Substitutions in a minibinder against a Paraburkholderia surface-adhesin E family protein

The target was a surface-adhesin E family protein from Paraburkholderia, possibly a single domain of it: MKGIFVAAIAASTMLTCTVAHADTWGKIIDLNDSVTYVRFPAPTFSVQPIKIWSLQDFKESHLTEGNTWRSRLKLGEYDCANGQTTTKEVIFYEQNMAKGYPVQSMHVDETDAVVPGTLGEAMFKEACKV

The starting design was a minibinder of 68 residues: DREAIKRIIEALRKRFRSSSVRRAFRRIRDSGDGARAARAALQFLRMFPDNFTEAELDEAFRQLEAAR

A model of the two together, with the target as the first chain:
């Protein structure tokens, strides 16, 4: 594997494949302080609720109990029939795009109705294609 | 002002349905001095922003920072 990157300089096609692998995140919303991405794809006609990993990438670092973090990884469940979202797990990373050390993780199970104008609505619309 | 901070935190707590999240906000509301409670509430709110509009978050941050 390590020698492949050296050989990729001689083969532009191999370099392109490497970049394509790195694009697993799709941007869904741009906020003043952050950009939120989802990992593609979730099955649209399969078992409810739909589970999706999302990544909120902050433009500035934040401080929590002595640890700095700059991105938030969330596992969400989306109940398209009932208009509900559930936050299952949240993981906070030291650097942008879930890079660096995971400084904190939490099991939450927060279920909420979809509220217009929120990040939760944007996630629900993406998950449920509405 | 310590009572203003408590009112802000209580309003934030009411936005959540999870008993564990609501208990955490209650503990923050009832903790120590107002500056410490405000700092903890700001931290916790950044962890669970999904139910708020950007305007609501901005206002909550401003109110808690001003009261801190």
């Amino acid at each position: 594997m390590k020698g492949i990157f050296v050989a990729a300089i001689a083969a532009s096609t191999m370099l392109t494949c490497t970049v394509a692998h790195a694009d697993t995140w799709g941007k869904i919303i741009d906020l003043n302080d952050s950009v939120t991405y989802v990992r593609f794809p979730a099955p649209t006609f399969s078992v409810q609720p739909i589970k999706i990993w999302s990544l909120q990438d902050f433009k500035e670092s934040h401080l929590t109990e002595g640890n700095t973090w700059r991105s938030r990884l969330k596992l969400g469940e989306y109940d398209c029939a009932n208009g509900q979202t559930t936050t299952k797990e949240v993981i906070f990373y030291e650097q942008n795009m879930a890079k660096g050390y995971p400084v904190q993780s939490m099991h939450v199970d927060e279920t909420d109705a979809v509220v217009p104008g929120t990040l939760g609505e944007a996630m629900f619309k993406e998950a449920c294609k509405v | 002002d310590r009572e203003a901070i408590k009112r802000i935190i209580e309003a934030l707590r009411k936005r959540f349905r999870s008993s564990s999240v609501r208990r955490a906000f209650r503990r923050i509301r009832d903790s120590g001095d107002g500056a410490r409670a405000a700092r903890a509430a700001l931290q916790f709110l950044r962890m669970f922003p999904d139910n708020f509009t950007e305007a609501e978050l901005d206002e909550a941050f401003r109110q808690l920072e001003a009261a801190r």

The site lay mostly on the target's strands. It offered the hydrophobic side chains of W69, F92 and M106, the positive charges of R72 and K74, and the negative charges of E110 and D112, with a helix beginning nearby at L119. The binder met this surface mainly through its third helix and the residues just after it. Nothing here was measured: every structure and every effect on binding is a prediction. Each mutant was compared with the best design up to that point, called the reference, which at first was the starting design.

1. F to L at position 16, with M to V at position 47: a worse binder, by prediction. The binder's M47 had rested against target F92 and M106, while its F16 only grazed target D112. Both substitutions made a hydrophobic side chain smaller, but the mutant could not be placed reliably on the target, and neither could be blamed alone.

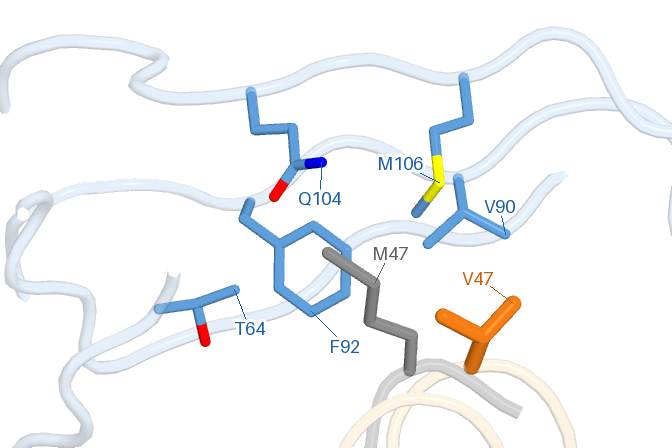
M to V at binder position 47 near target F92 and M106, with the old side chain in gray, the new one in orange and target residues in blue. These views use one predicted model apiece and draw its polar contacts as dashes; the description keeps to bonds found in a majority of the models.

2. With the reference as the baseline, F to Y at position 48, D to K at position 50 and E to Q at position 54 sharply lowered predicted affinity. No dependable pose emerged. The binder's D50 had formed salt bridges with target R72 and K74, so a lysine there would face charges of its own sign. That was a plausible cause, although the tyrosine also brought a hydroxyl to a hydrophobic contact with target M106 and V108.

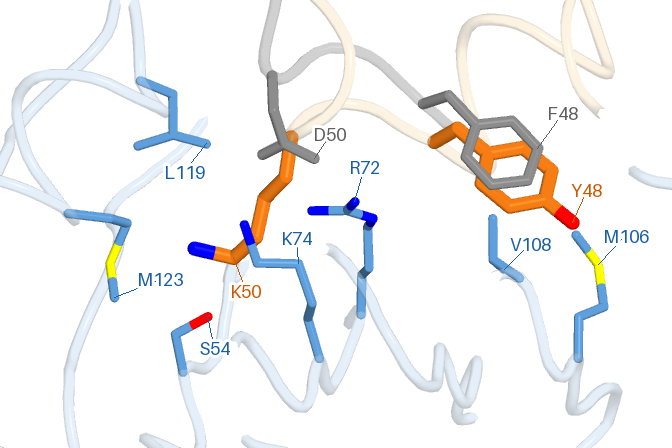
D to K at position 50 and F to Y at position 48, laid onto the reference pose near target R72, K74, M106 and V108.

3. The next mutant combined R to K at position 15, F to W at position 16 and D to A at position 50, and its computed affinity decreased steeply. Its placement was again uncertain. Binder R15 and F16 had been at the fringe of the interface, whereas alanine at 50 removed the carboxylate that paired with target R72 and K74. Suspicion fell on the lost charge, without proof.

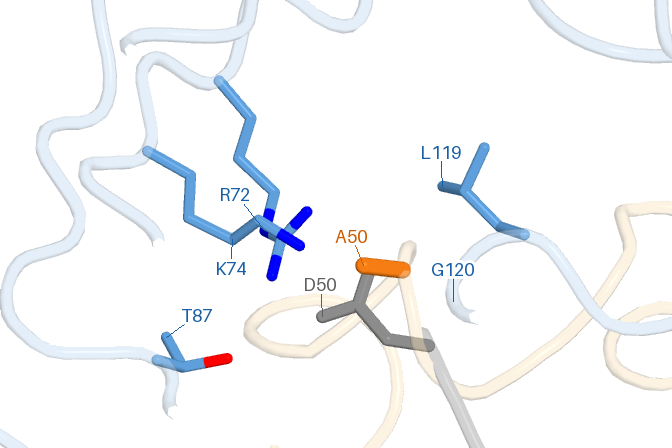
D to A at position 50, laid onto the reference pose near target R72 and K74.

4. Then came R to F at position 46, M to E at position 47 and E to Q at position 54, and modelled binding held. The binder's F46 gave up the arginine's hydrogen bond to target H62 and lay against that histidine and F58. Its E47 left target M106, kept F92 and hydrogen-bonded to T64, while its Q54 lost the bonds to target N32. Gains and losses may have cancelled, and the reference stayed.

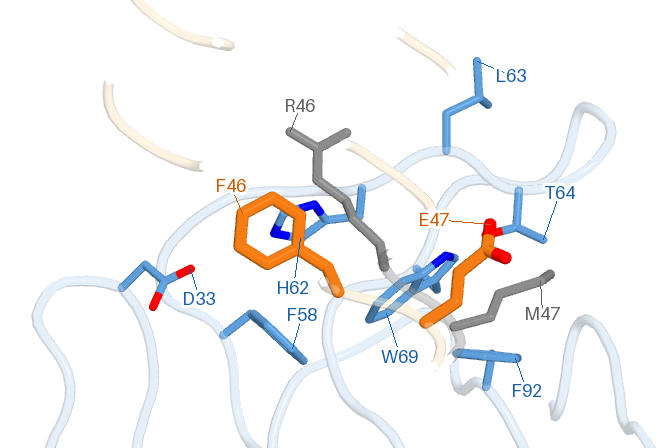
R to F at position 46 and M to E at position 47, with target F58, H62, T64 and F92.

5. For predicted binding, M to V at position 47 together with E to S at position 54 was detrimental. The binder's E54 had touched target L31 and hydrogen-bonded to N32, and both new side chains had less reach than the old ones. With no trustworthy pose, their separate effects remained unknown.

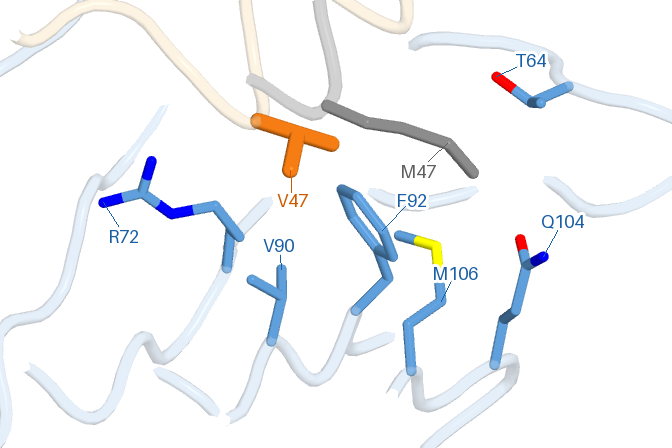
M to V at position 47, with target V90, F92 and M106.

6. Following Q to K at position 43, the binder was expected to hold the target about as tightly as the reference did. The lysine kept the glutamine's contact with target T64 and added a salt bridge to target E65. Elsewhere, binder D50 lost its bridge to target R72. A new ion pair did not by itself make a better design, and the substitution was not kept.

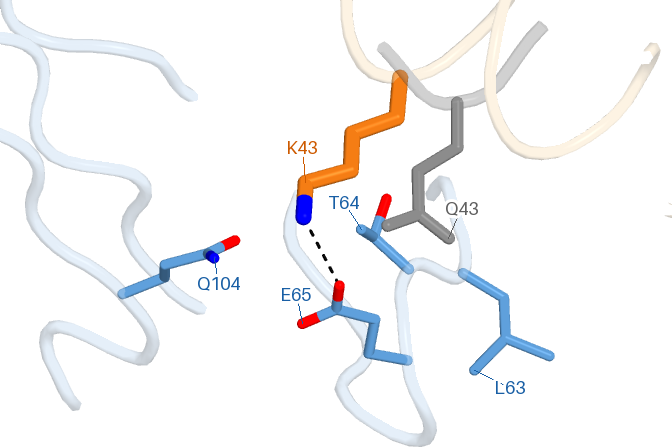
Q to K at position 43, beside target T64 and E65.

7. N to S at position 51, with F to R at position 52: a much worse binder in the prediction. Binder N51 had hydrogen-bonded to target D112, and F52 had only brushed target T118 and L119. Serine may have been too short for that bond, or arginine may have disturbed the binder's loop. The pose was too uncertain to tell.

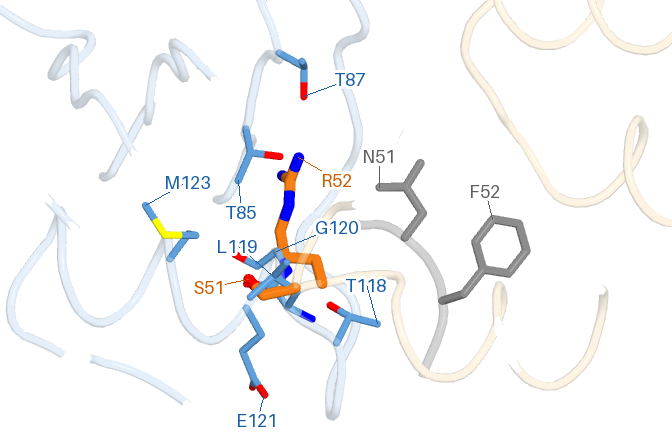
N to S at position 51 and F to R at position 52, laid onto the reference pose near target T118 and L119.

8. Against the reference, Q to M at position 43, M to V at position 47 and P to Q at position 49 raised predicted affinity. The binder's M43 reached beyond target T64 to F92 and M106, and its V47 retained the contacts of the old methionine. Its Q49 added a hydrogen bond to target Q56, which a proline side chain cannot make. Valine at 47 had appeared in two poorer mutants, so its value probably depended on its company; perhaps M43 supplied the hydrophobic bulk it lacked. All three substitutions entered the new reference.

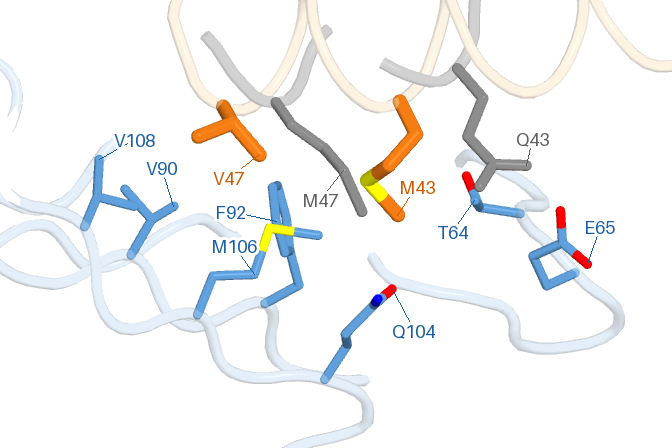
Q to M at position 43 and M to V at position 47, with target T64, F92 and M106.

9. With N to D at position 51, computed affinity was maintained. A hydrogen bond to target D112 gave way to two negative charges close together. That would ordinarily be unfavorable, and the contacts did not explain why it cost so little. The reference kept its asparagine.

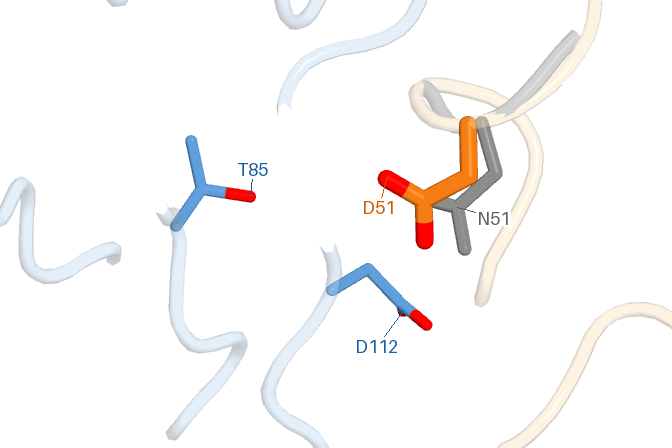
N to D at position 51, near target T85 and D112.

10. Next was R to K at position 46, and predicted binding worsened greatly. In the reference, the arginine formed a salt bridge with target D33 and lay along F58, W69 and F92. Lysine kept the charge but yielded no reliable pose. Its compact ammonium group may have suited those aromatic rings less well than arginine's flat guanidinium, or the phenylalanine tried earlier.

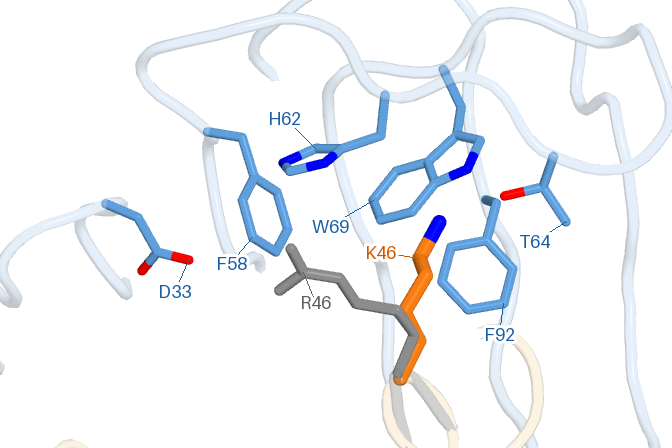
R to K at position 46, laid onto the reference pose near target D33, F58, W69 and F92.

11. For modelled binding, E to Y at position 54 was neutral. The tyrosine stayed against target L31 and reached G117, but gave up the glutamate's hydrogen bonds to N32. Those bonds appeared to be replaceable, though the ring brought no advantage and was not retained.

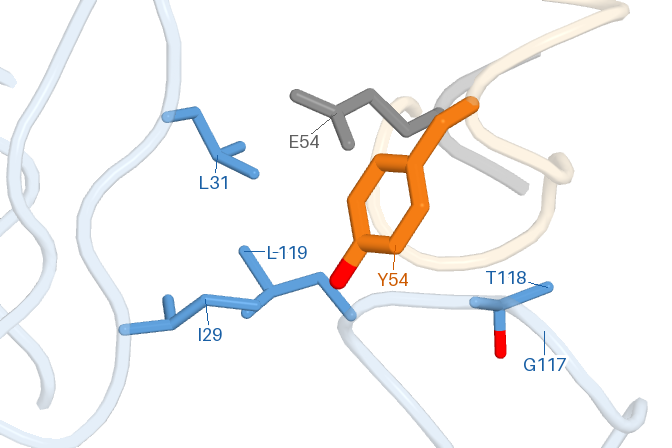
E to Y at position 54 near target L31 and G117, with the old binder laid onto the new pose.

12. Following S to R at position 20 and R to A at position 46, the binder was predicted to grip the target far more tightly. Binder S20 had made no lasting contact, whereas R20 formed a salt bridge with target E110 and a hydrogen bond to the backbone of V108. Binder A46 lost the bridge to target D33 but still touched F58 and F92. The pose shifted, bringing binder R39 onto target L63 and binder M43 onto W69. The smaller residue may have let the helix settle while the new arginine secured another edge, though the two effects were not separated. This mutant became the reference.

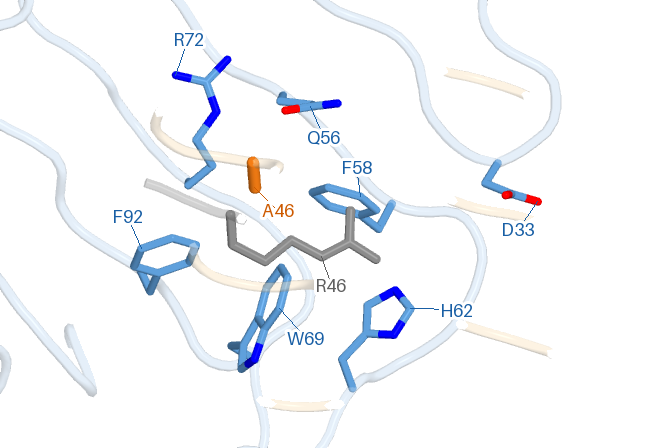
R to A at position 46, with target D33, F58, W69 and F92.

13. D to R at position 30: a far worse binder, as computed. Neither residue at this position in the second helix made steady contact with the target. Yet binder R20 lost its bridge to target E110, and binder M43 came away from W69 and M106. The charge reversal may have acted through the binder's own structure, but no direct contact explained the result.

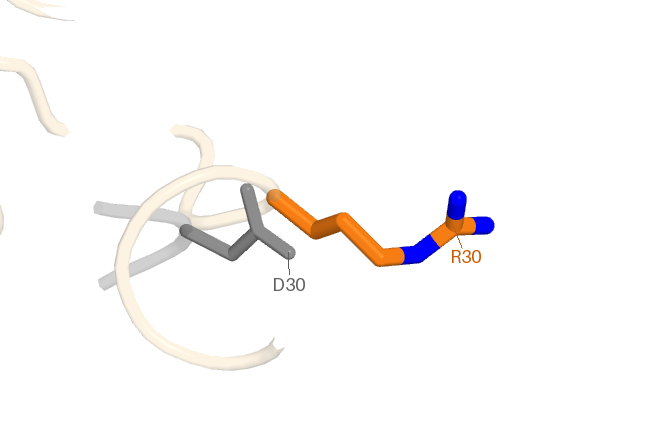
D to R at position 30, with no target residue close enough to be drawn.

14. Relative to the reference, E to A at position 54 raised expected affinity. The glutamate had by now been lying against target L31 and L119, and the alanine hardly reached either. Meanwhile binder Q49 traded its hydrogen bond to target Q56 for bonds to T36 and R72, and the backbone of binder A46 bonded to R72. Removing a charge from beside the leucines may have helped, as may alanine's liking for helices. The substitution was carried forward.

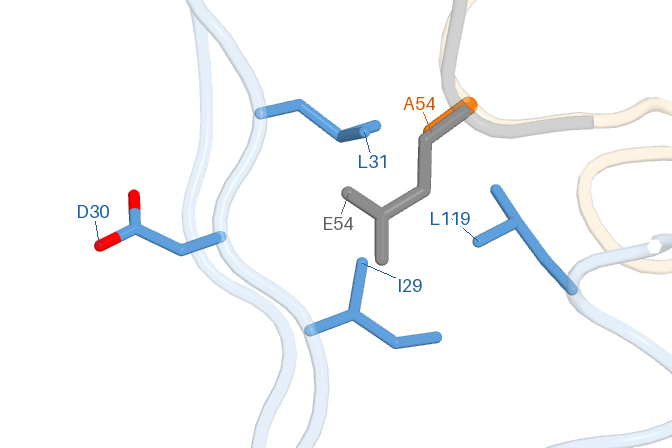
E to A at position 54, near target L31 and L119.

15. With R to M at position 36, the mutant's predicted affinity was maintained. The arginine's salt bridge to target E65 disappeared, and the methionine found no regular partner. As with lysine at binder position 43, pairing with that glutamate seemed to matter little. The reference was unchanged.

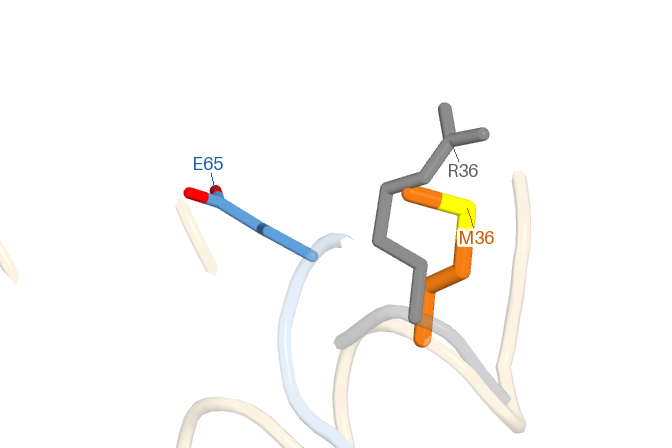
R to M at position 36, beside target E65.

16. The next substitution was R to K at position 20, and computed binding held. Lysine preserved the salt bridge to target E110 and the hydrogen bond to the V108 backbone, losing the one to the D109 backbone. Either long, positive side chain apparently served here, and the arginine stayed.

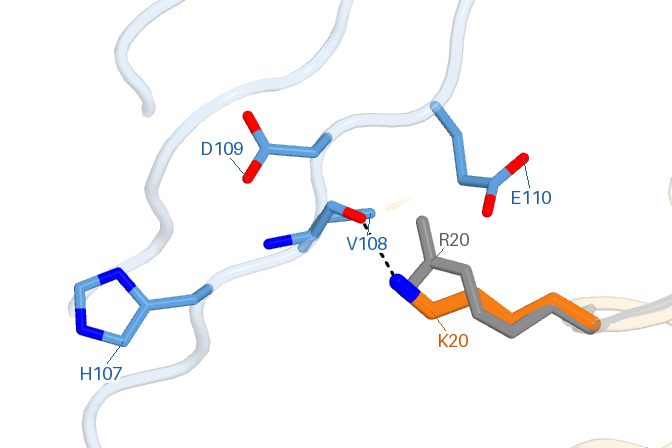
R to K at position 20, with target V108, D109 and E110.

17. For predicted binding, R to E at position 20 with A to P at position 46 was strongly detrimental. Binder E20 made none of the arginine's contacts. Binder P46 still lay against target F58, W69 and F92, but the backbone hydrogen bond to R72 was gone. Proline can distort a helix, though its share could not be separated from that of the charge reversal.

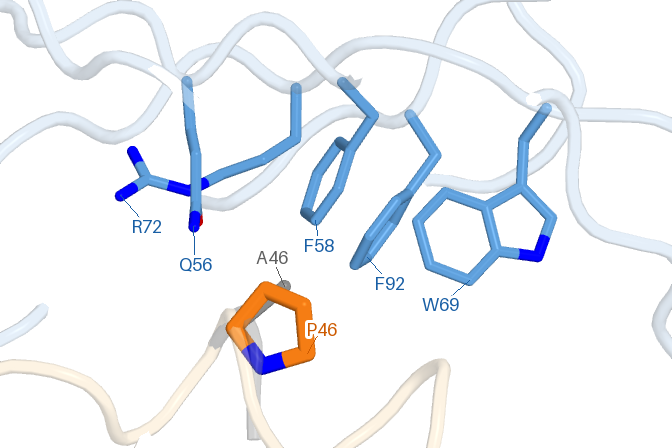
A to P at position 46, with target F58, W69, R72 and F92.

18. Following V to D at position 47, the binder was expected to bind far less tightly. The valine had nestled among target V90, F92, M106 and V108, and the mutant had no credible pose. Burying a short, charged side chain there was probably costly. The glutamate tolerated in an earlier combination was longer and had reached target T64 for a hydrogen bond.

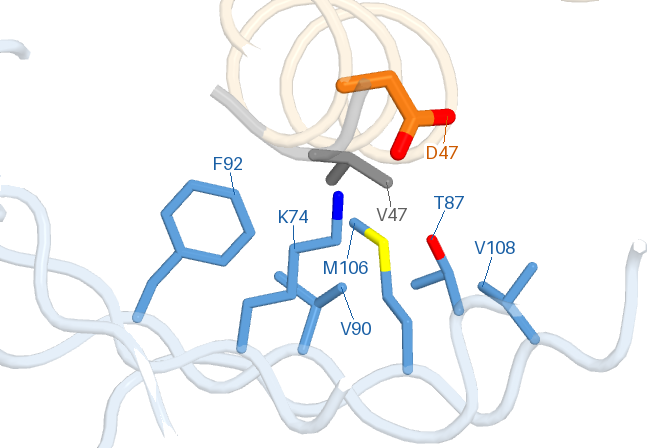
V to D at position 47, near target V90, F92, M106 and V108.

19. R to E at position 20, on its own: a much worse binder, by prediction. The salt bridge to target E110 and the bonds to the V108 and D109 backbone all vanished. A carboxylate cannot donate those hydrogen bonds and would be repelled by E110. Since lysine had been tolerated, positive charge appeared to be what counted. This substitution also sufficed for a large loss without the proline at 46.

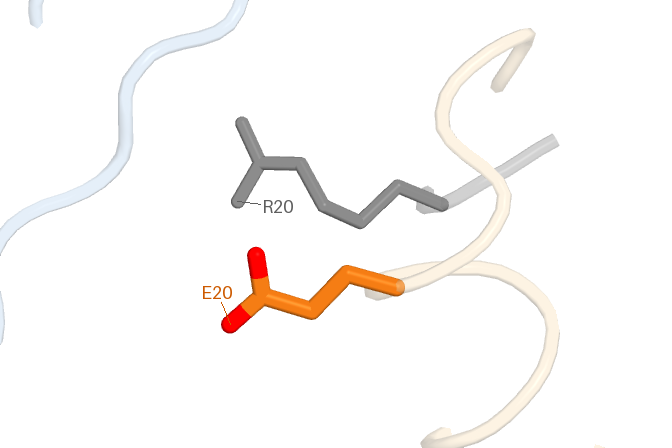
R to E at position 20, with the old binder laid onto the new pose and no target residue close enough to be drawn.

The best design overall was mutant 14, which had a confidently modelled interface and was predicted to bind far better than the start. It carried S to R at position 20, Q to M at position 43, R to A at position 46, M to V at position 47, P to Q at position 49 and E to A at position 54.

Its sequence was: DREAIKRIIEALRKRFRSSRVRRAFRRIRDSGDGARAARAALMFLAVFQDNFTAAELDEAFRQLEAAR

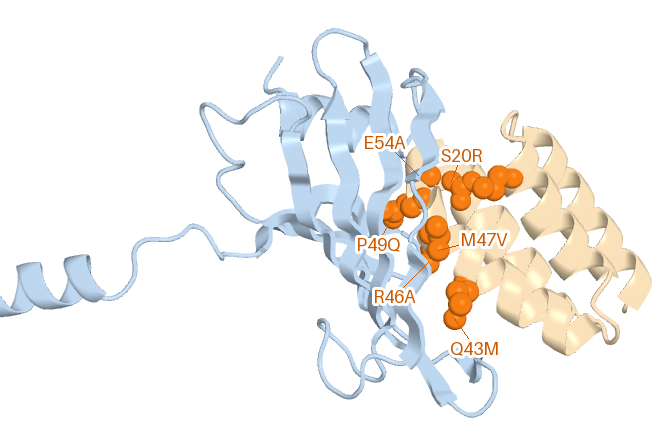
The whole final complex, with the target in pale blue, the binder in pale orange and the side chains that differ from the start as orange spheres.

What the predictions favored against this target was a hydrophobic helix face flanked by matched charges. Binder M43, A46 and V47 covered the target's patch of F58, W69, V90, F92 and M106, although each arrived with other substitutions. Position 20 called for arginine or lysine facing target E110. Aspartate at position 50 paired with target K74 and hydrogen-bonded to Y78 and T85; both mutants that replaced it fared badly, though neither changed it alone. Glutamine at 49 supplied further hydrogen bonds, and alanine at 54 was preferred to glutamate, while salt bridges to target E65 made little difference. The predictions argued against glutamate at binder position 20, aspartate at 47, lysine at 46 and arginine at 30, even though that last position lay away from the interface.